Mutational analysis of a minibinder against a DUF6455 protein

The target was a DUF6455 domain-containing protein from Rubellimicrobium.

Target sequence: MTLSERLDAWRERRELRREFARVTSDEIDDYGLSYGEFRALALMPTEQLARMDEMARINGLDPARLDRDRALRIAAALTCTRCREQGRCREALDGGALAPETGFCPNVETYRMLAAE

Starting binder sequence: SMSDSLTILYMIMALRIIRRFEENGKLTDAQRKFAKKILRFAAENPELLTDKNKEYVEKLRRVLAA

Computed backbone of the complex, before any changes:
Amino acid sequence: MTLSERLDAWRERRELRREFARVTSDEIDDYGLSYGEFRALALMPTEQLARMDEMARINGLDPARLDRDRALRIAAALTCTRCREQGRCREALDGGALAPETGFCPNVETYRMLAAE
Amino acid sequence: SMSDSLTILYMIMALRIIRRFEENGKLTDAQRKFAKKILRFAAENPELLTDKNKEYVEKLRRVLAA
């Protein structure tokens, strides 16, 4: 990875953290987020966000639809931060997994419902 | 915990499904299937529900039965 690519990755990660870090106190109360949950969202690695988007795509959901619904984006991301299958997720995506092979993901049924809605 | 995060996700999805029913007078097959999943989760995990969330679950149950 070149220096330019490292700087771009750092800028992207910072912007995403800023976006999640701007969860208001009203949203925290409305969703029932603990401080730890809020922090996990703010510090979510760029690679994990990219895997979340790819899992949505594999399951028929354009990730941009999650961006249009902030509450849904936050909830799906929070679920991803608590997932114990991150290594399995990474390996499956690297191996070109298709939708039937993604059943381990706690968000998959949400993605499929939204895609078929 | 995973169960806590799923509770948040499922309540947001329940509100979405309720709103779609109020707008359209009906649910799609996908919405109906997911509503049943939410109701099962709520029945299996009643201790995870706030009083506010219990109201959403009850409303979702009425929508599904309609």

All structures and outcomes came from computational prediction of the interface, and nothing was measured in a laboratory.

Trial 1. The starting binder received Arg16→Asn and Lys52→Arg. In helix 1, Arg16 had formed salt bridges with target Asp69 and Glu117 and touched Leu114; in helix 3, Lys52 had only grazed target Asp30. Predicted binding was much weaker, with no reliable binding position. Losing the salt bridges was the likelier cause, although the mutations were not separated.

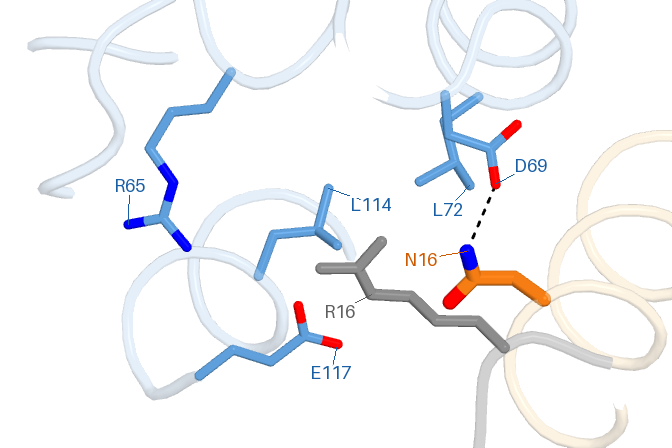
Binder Arg16→Asn (old side chain gray, new orange), with target Arg65, Asp69, Leu114 and Glu117 in blue. Dashes in these pictures mark polar contacts in a single prediction; the description keeps to bonds found in a majority of the models.

Trial 2. Met2→Ile and Arg20→Lys were made in helix 1. Met2 had rested against target Thr79, Arg82, Cys83 and Pro106, while Arg20 had paired with target Glu117. Predicted affinity increased, and both mutations entered the baseline. Ile2 kept all those neighbors except Cys83, and Lys20 scarcely reached the glutamate. The contacts did not explain the gain.

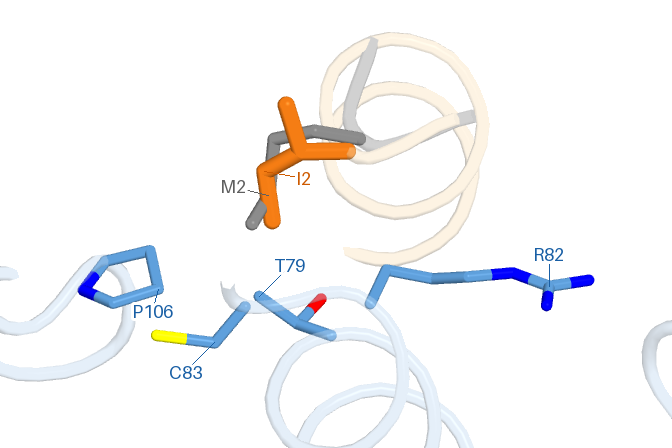
Binder Met2→Ile beside target Thr79, Arg82, Cys83 and Pro106.

Trial 3. Ile8→Arg replaced a helix 1 residue that had only brushed target Tyr31, Leu33, Glu37, Ala75 and Leu78. Predicted binding was stronger, and the mutation was kept. Arg8 formed a salt bridge with target Glu37, hydrogen-bonded to the backbone of Tyr31 and Gly32, and lay against Ala75 and Leu78. Its long, charged side chain apparently reached polar partners that isoleucine could not use, outweighing losses that included the bridge from binder Arg16 to target Asp69.

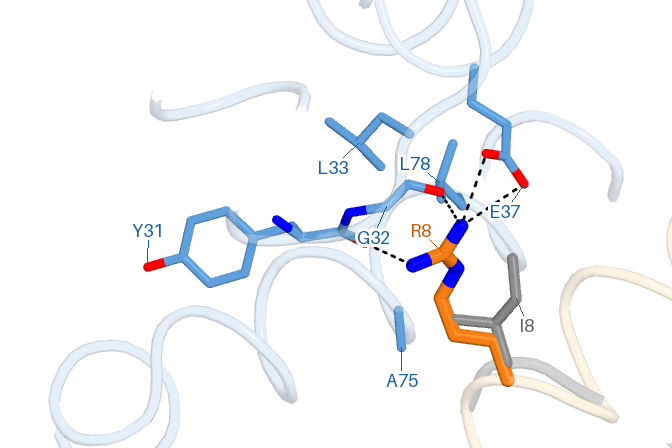
Binder Ile8→Arg with target Tyr31, Gly32, Glu37, Ala75 and Leu78.

Trial 4. Ile17→Trp enlarged a helix 1 side chain that had contacted target Met113. Predicted affinity decreased sharply. Trp17 still met that methionine, but binder Met13 no longer did, and binder Arg8 and Phe34 lost target Ala75 and Thr110, respectively. The bulky ring probably disturbed the surrounding fit, even though the bridge to target Asp69 returned.

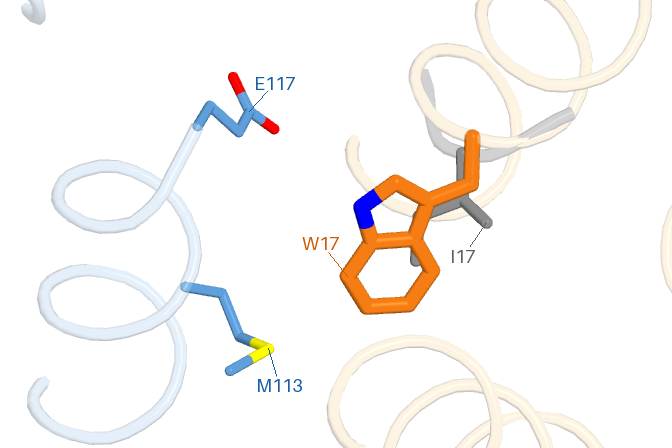
Binder Ile17→Trp near target Met113 and Glu117.

Trial 5. Ile12→Gly in helix 1 was combined with Phe34→Leu in helix 2. Ile12 had touched target Ala71 and Leu72, and Phe34 had covered target Glu109, Thr110 and Met113. The pair was expected to hurt binding greatly. Neither new residue held a consistent contact. Both buried less nonpolar surface, and glycine may also have loosened the helix, so either could have been responsible.

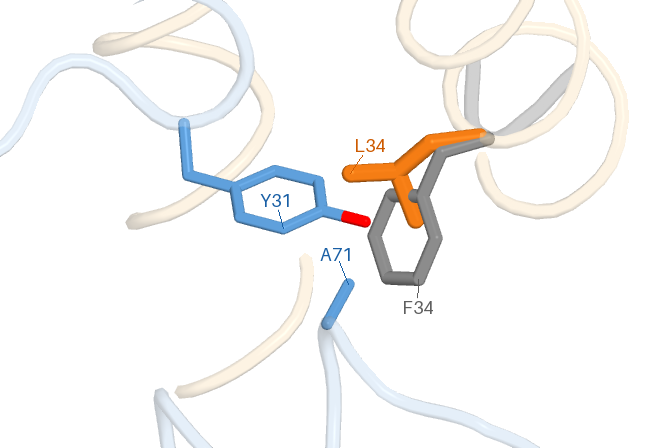
Binder Phe34→Leu, with the old binder superposed on the new pose and target Tyr31 and Ala71 drawn.

Trial 6. Arg8→Phe accompanied Gln31→Lys. Arg8 had bonded to target Glu37 and the Tyr31 and Gly32 backbone; binder Gln31, in helix 2, had touched target Met113. Predicted binding was far weaker than the baseline's. Phe8 settled against target Tyr31, Leu33 and Ala75, and Lys31 against target Glu117. Aromatic packing seemed a poor substitute for arginine's polar bonds, though the lysine may have contributed.

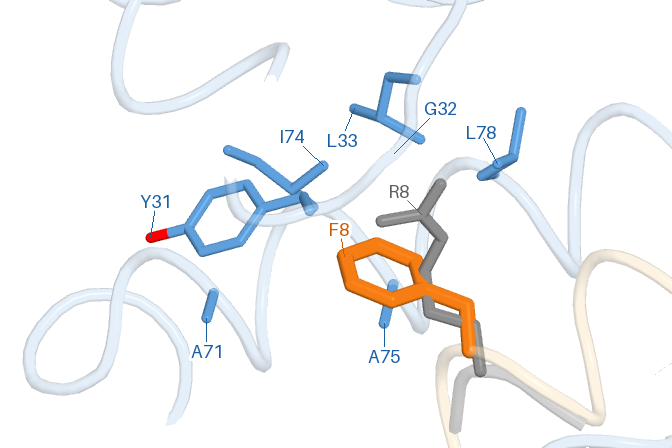
Binder Arg8→Phe among target Tyr31, Gly32, Leu33 and Ala75.

Trial 7. Gln31→Asp and Phe34→Tyr altered helix 2, where both original residues had contacted target Met113 and Phe34 had also met target Glu109 and Thr110. Predicted affinity fell steeply, and the binder could not be placed with confidence. The aspartate may have been repelled by target Glu117, or the tyrosine hydroxyl may have been difficult to bury.

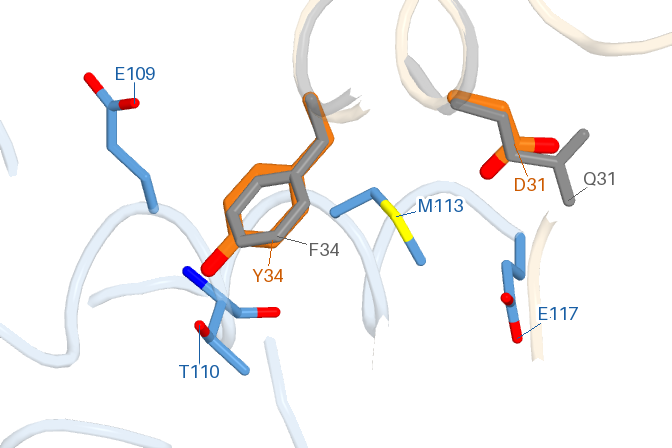
Binder Gln31→Asp and Phe34→Tyr, superposed on the earlier pose, with target Glu109, Thr110, Met113 and Glu117.

Trial 8. Ser1→Asp was paired with Leu9→Thr. The terminal Ser1 had hardly touched target Arg82, whereas Leu9 in helix 1 had sat against target Ala75 and Thr110. A large decrease in predicted affinity followed. Asp1 remained peripheral, Thr9 kept only target Thr110, and nearby contacts shifted. A shorter, more polar residue probably filled the leucine's space poorly, although it was not tested alone.

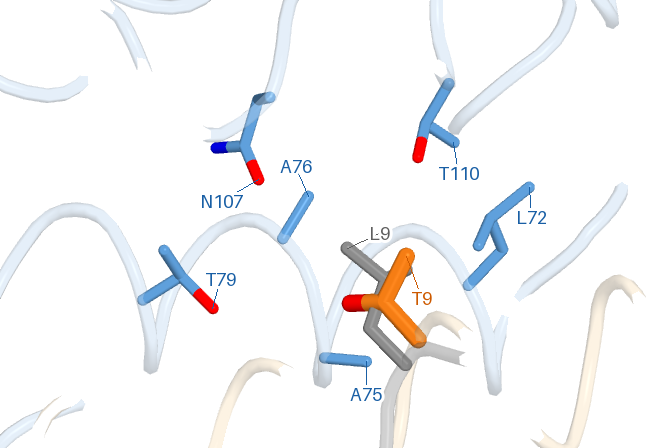
Binder Leu9→Thr facing target Leu72, Ala75, Thr79 and Thr110.

Trial 9. Arg8→Asn and Ile17→Met replaced the salt-bridge partner of target Glu37 and a packing partner of target Met113, respectively. Together they were expected to hurt binding severely, and no dependable pose emerged. Asparagine, short and neutral, was unlikely to reproduce the arginine's bonds, while the effect of Met17 remained unresolved.

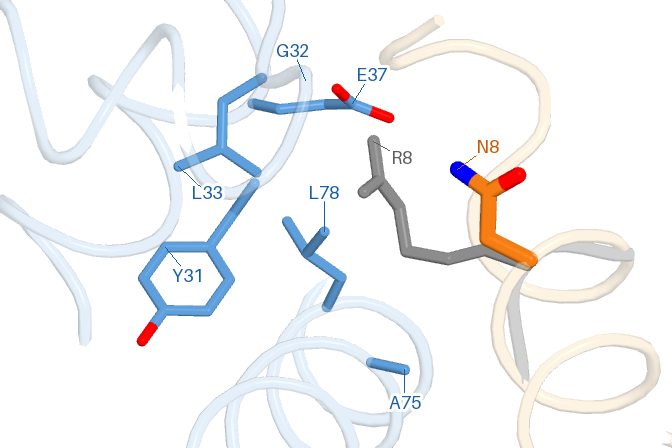
Binder Arg8→Asn, superposed on the earlier pose, with target Tyr31, Gly32 and Glu37.

Trial 10. Helix 1 received Ser5→Ala and Met13→Gln. Ser5 had contacted target Leu78 and Thr79, and Met13 had contacted target Thr110, Met113 and Leu114. Predicted binding weakened greatly, and the binder adopted a different pose. Ala5 now touched target Tyr31, while Gln13 hydrogen-bonded to target Thr46 and the Met44 backbone and leaned on Leu49. A polar amide may have been unsuited to the original, largely nonpolar patch, but neither mutation was isolated.

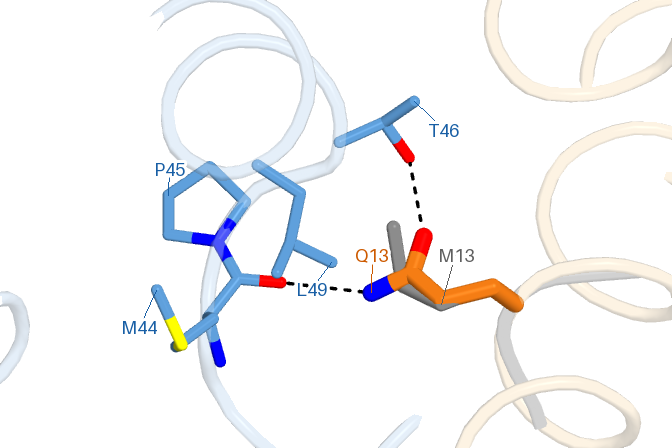
Binder Met13→Gln, with the old binder superposed on the new pose, beside target Met44, Thr46 and Leu49.

Trial 11. Arg16→Leu was made alone. In the baseline, Arg16 had bridged to target Glu117 and touched Leu114, close to the target's like-charged Arg65. Predicted affinity dropped markedly, leaving the pose uncertain. As with asparagine in trial 1, relieving any repulsion apparently could not offset the loss of a long, positive side chain near the target's acidic residues.

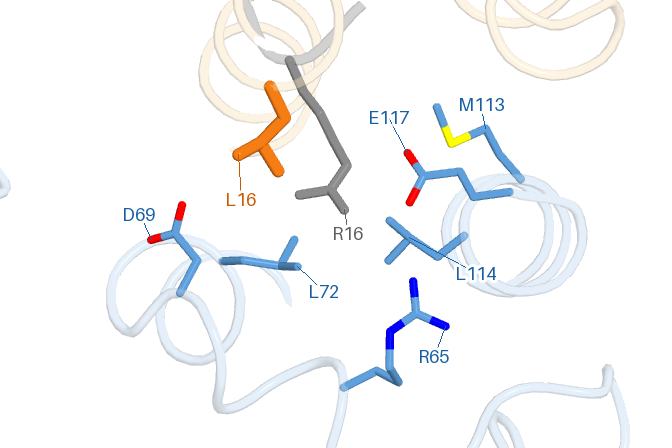
Binder Arg16→Leu with target Arg65, Asp69, Leu114 and Glu117.

Trial 12. Ile2→Val and Ile17→Val each removed one carbon. Ile2 had touched target Arg82 and Pro106, and Ile17 target Met113. Predicted binding was weaker. Val2 retained its contacts, but Val17 only skimmed the methionine, and binder Leu6 and Gln31 lost target Thr79 and Met113, respectively. Reduced reach at position 17 was a plausible, unconfirmed cause.

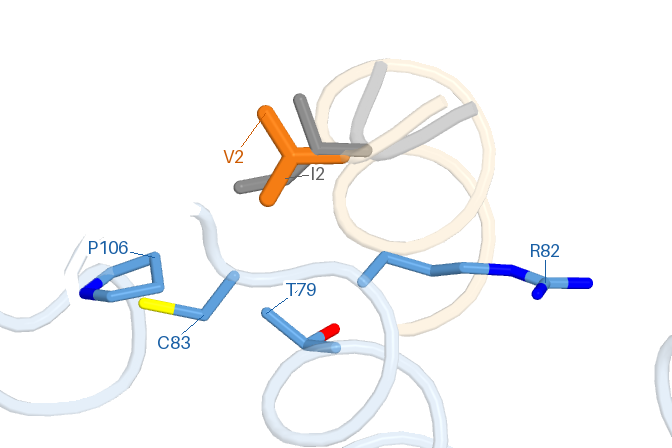
Binder Ile2→Val beside target Thr79, Arg82, Cys83 and Pro106.

Trial 13. Ser5→Tyr and Lys37→Tyr were introduced together. Ser5 had lain against target Leu78 and Thr79, and Lys37 in helix 2 had formed a salt bridge with target Glu109. Predicted affinity was much lower. Tyr5 added contacts with target Glu37 and Arg82, while Tyr37 touched target Glu109 without the charge pairing. The lost bridge or crowding at position 5 may have outweighed the extra packing.

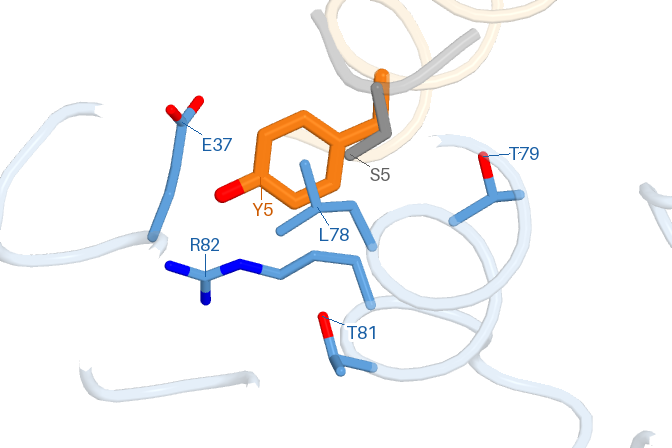
Binder Ser5→Tyr with target Glu37, Leu78, Thr79 and Arg82.

Trial 14. Met13→Ile was combined with Ala30→Ile. Met13 had spanned target Thr110, Met113 and Leu114, whereas Ala30 in helix 2 had scarcely reached target Met113 and Ala116. The pair was expected to help binding and joined the baseline. Ile13 contacted only target Met113, Ile30 packed against target Arg112 and Met113, and binder Arg16 regained its bridge to target Asp69. Better enclosure of the methionine or the restored bridge may have explained the gain, which could not be assigned to either mutation.

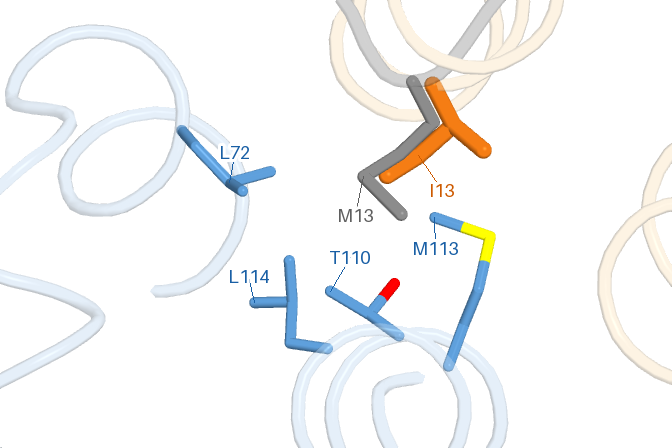
Binder Met13→Ile facing target Leu72, Thr110, Met113 and Leu114.

Trial 15. Lys20→Arg was made with Lys37→Tyr. Lys20 had lightly touched target Glu117, and Lys37 had paired with target Glu109. Predicted binding became far weaker, with no trustworthy placement. Because Arg20 had been accommodated in the starting binder and Tyr37 also featured in trial 13, losing the Lys37 salt bridge was the more likely cause.

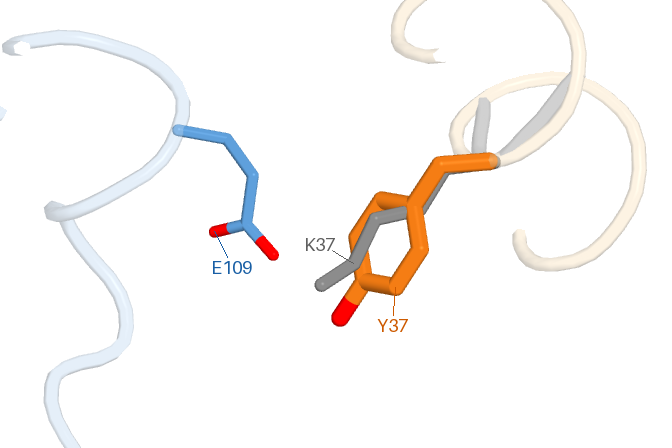
Binder Lys37→Tyr, superposed on the earlier pose, beside target Glu109.

Trial 16. Leu9→Phe and Phe34→Trp enlarged two nonpolar residues. Leu9 had contacted target Ala75, and Phe34 target Glu109, Thr110 and Met113. Predicted affinity decreased greatly, and the complex had no well-defined arrangement. One or both rings probably exceeded the space available against the target's helices.

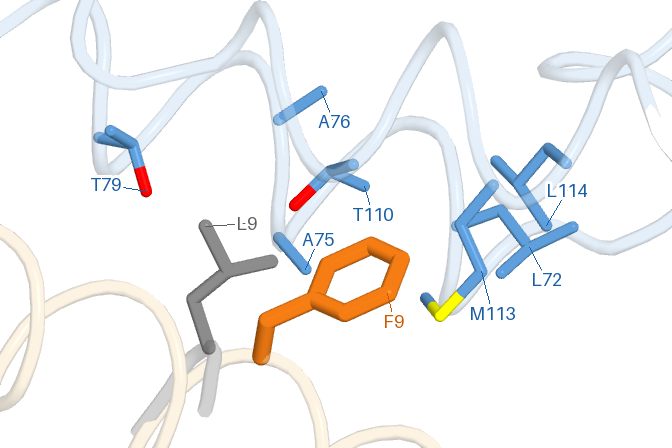
Binder Leu9→Phe among target Leu72, Ala75, Thr79 and Thr110.

The best design was the baseline from trial 14, carrying Met2→Ile, Ile8→Arg, Met13→Ile, Arg20→Lys and Ala30→Ile. Its predicted binding was far stronger than the starting binder's, and its interface was modelled with confidence.

Final binder sequence: SISDSLTRLYMIIALRIIRKFEENGKLTDIQRKFAKKILRFAAENPELLTDKNKEYVEKLRRVLAA

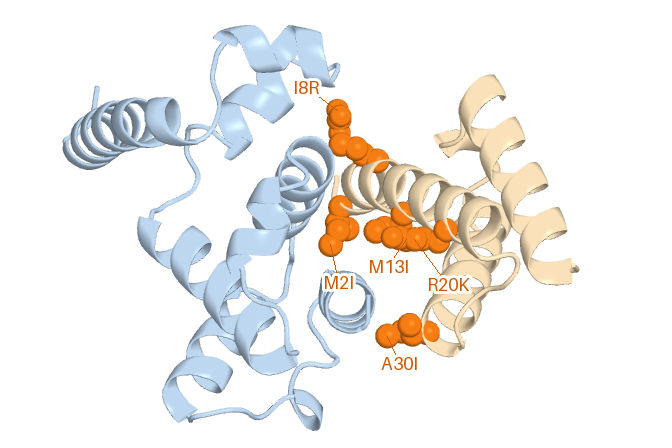
The final complex, with the target pale blue, the binder pale orange and side chains that differ from the start as orange spheres.

Overall, the predictions favored a closely fitted nonpolar face on helices 1 and 2, bordered by long, positive side chains. Binder Arg8 paired with target Glu37 and bonded to nearby backbone, Arg16 paired with target Asp69 and Glu117, and Lys37 with target Glu109. Single mutations supported both arginines, whereas the evidence for Lys37 came only from paired changes.

Between these charges, the favored design placed Leu9 and Ile12 against target Ala71, Leu72 and Ala75, and gathered Ile13, Ile17, Ile30, Gln31 and Phe34 around target Met113. Binder Ile2, the small Ser5 and Leu6 covered the region around target Thr79 and Arg82. The predictions argued against removing the three charges or placing tryptophan at binder position 17. Paired mutations suggested, less firmly, avoiding polar residues at 9 and 13, smaller ones at 12, 17 and 34, and larger aromatic ones at 5, 9 and 34.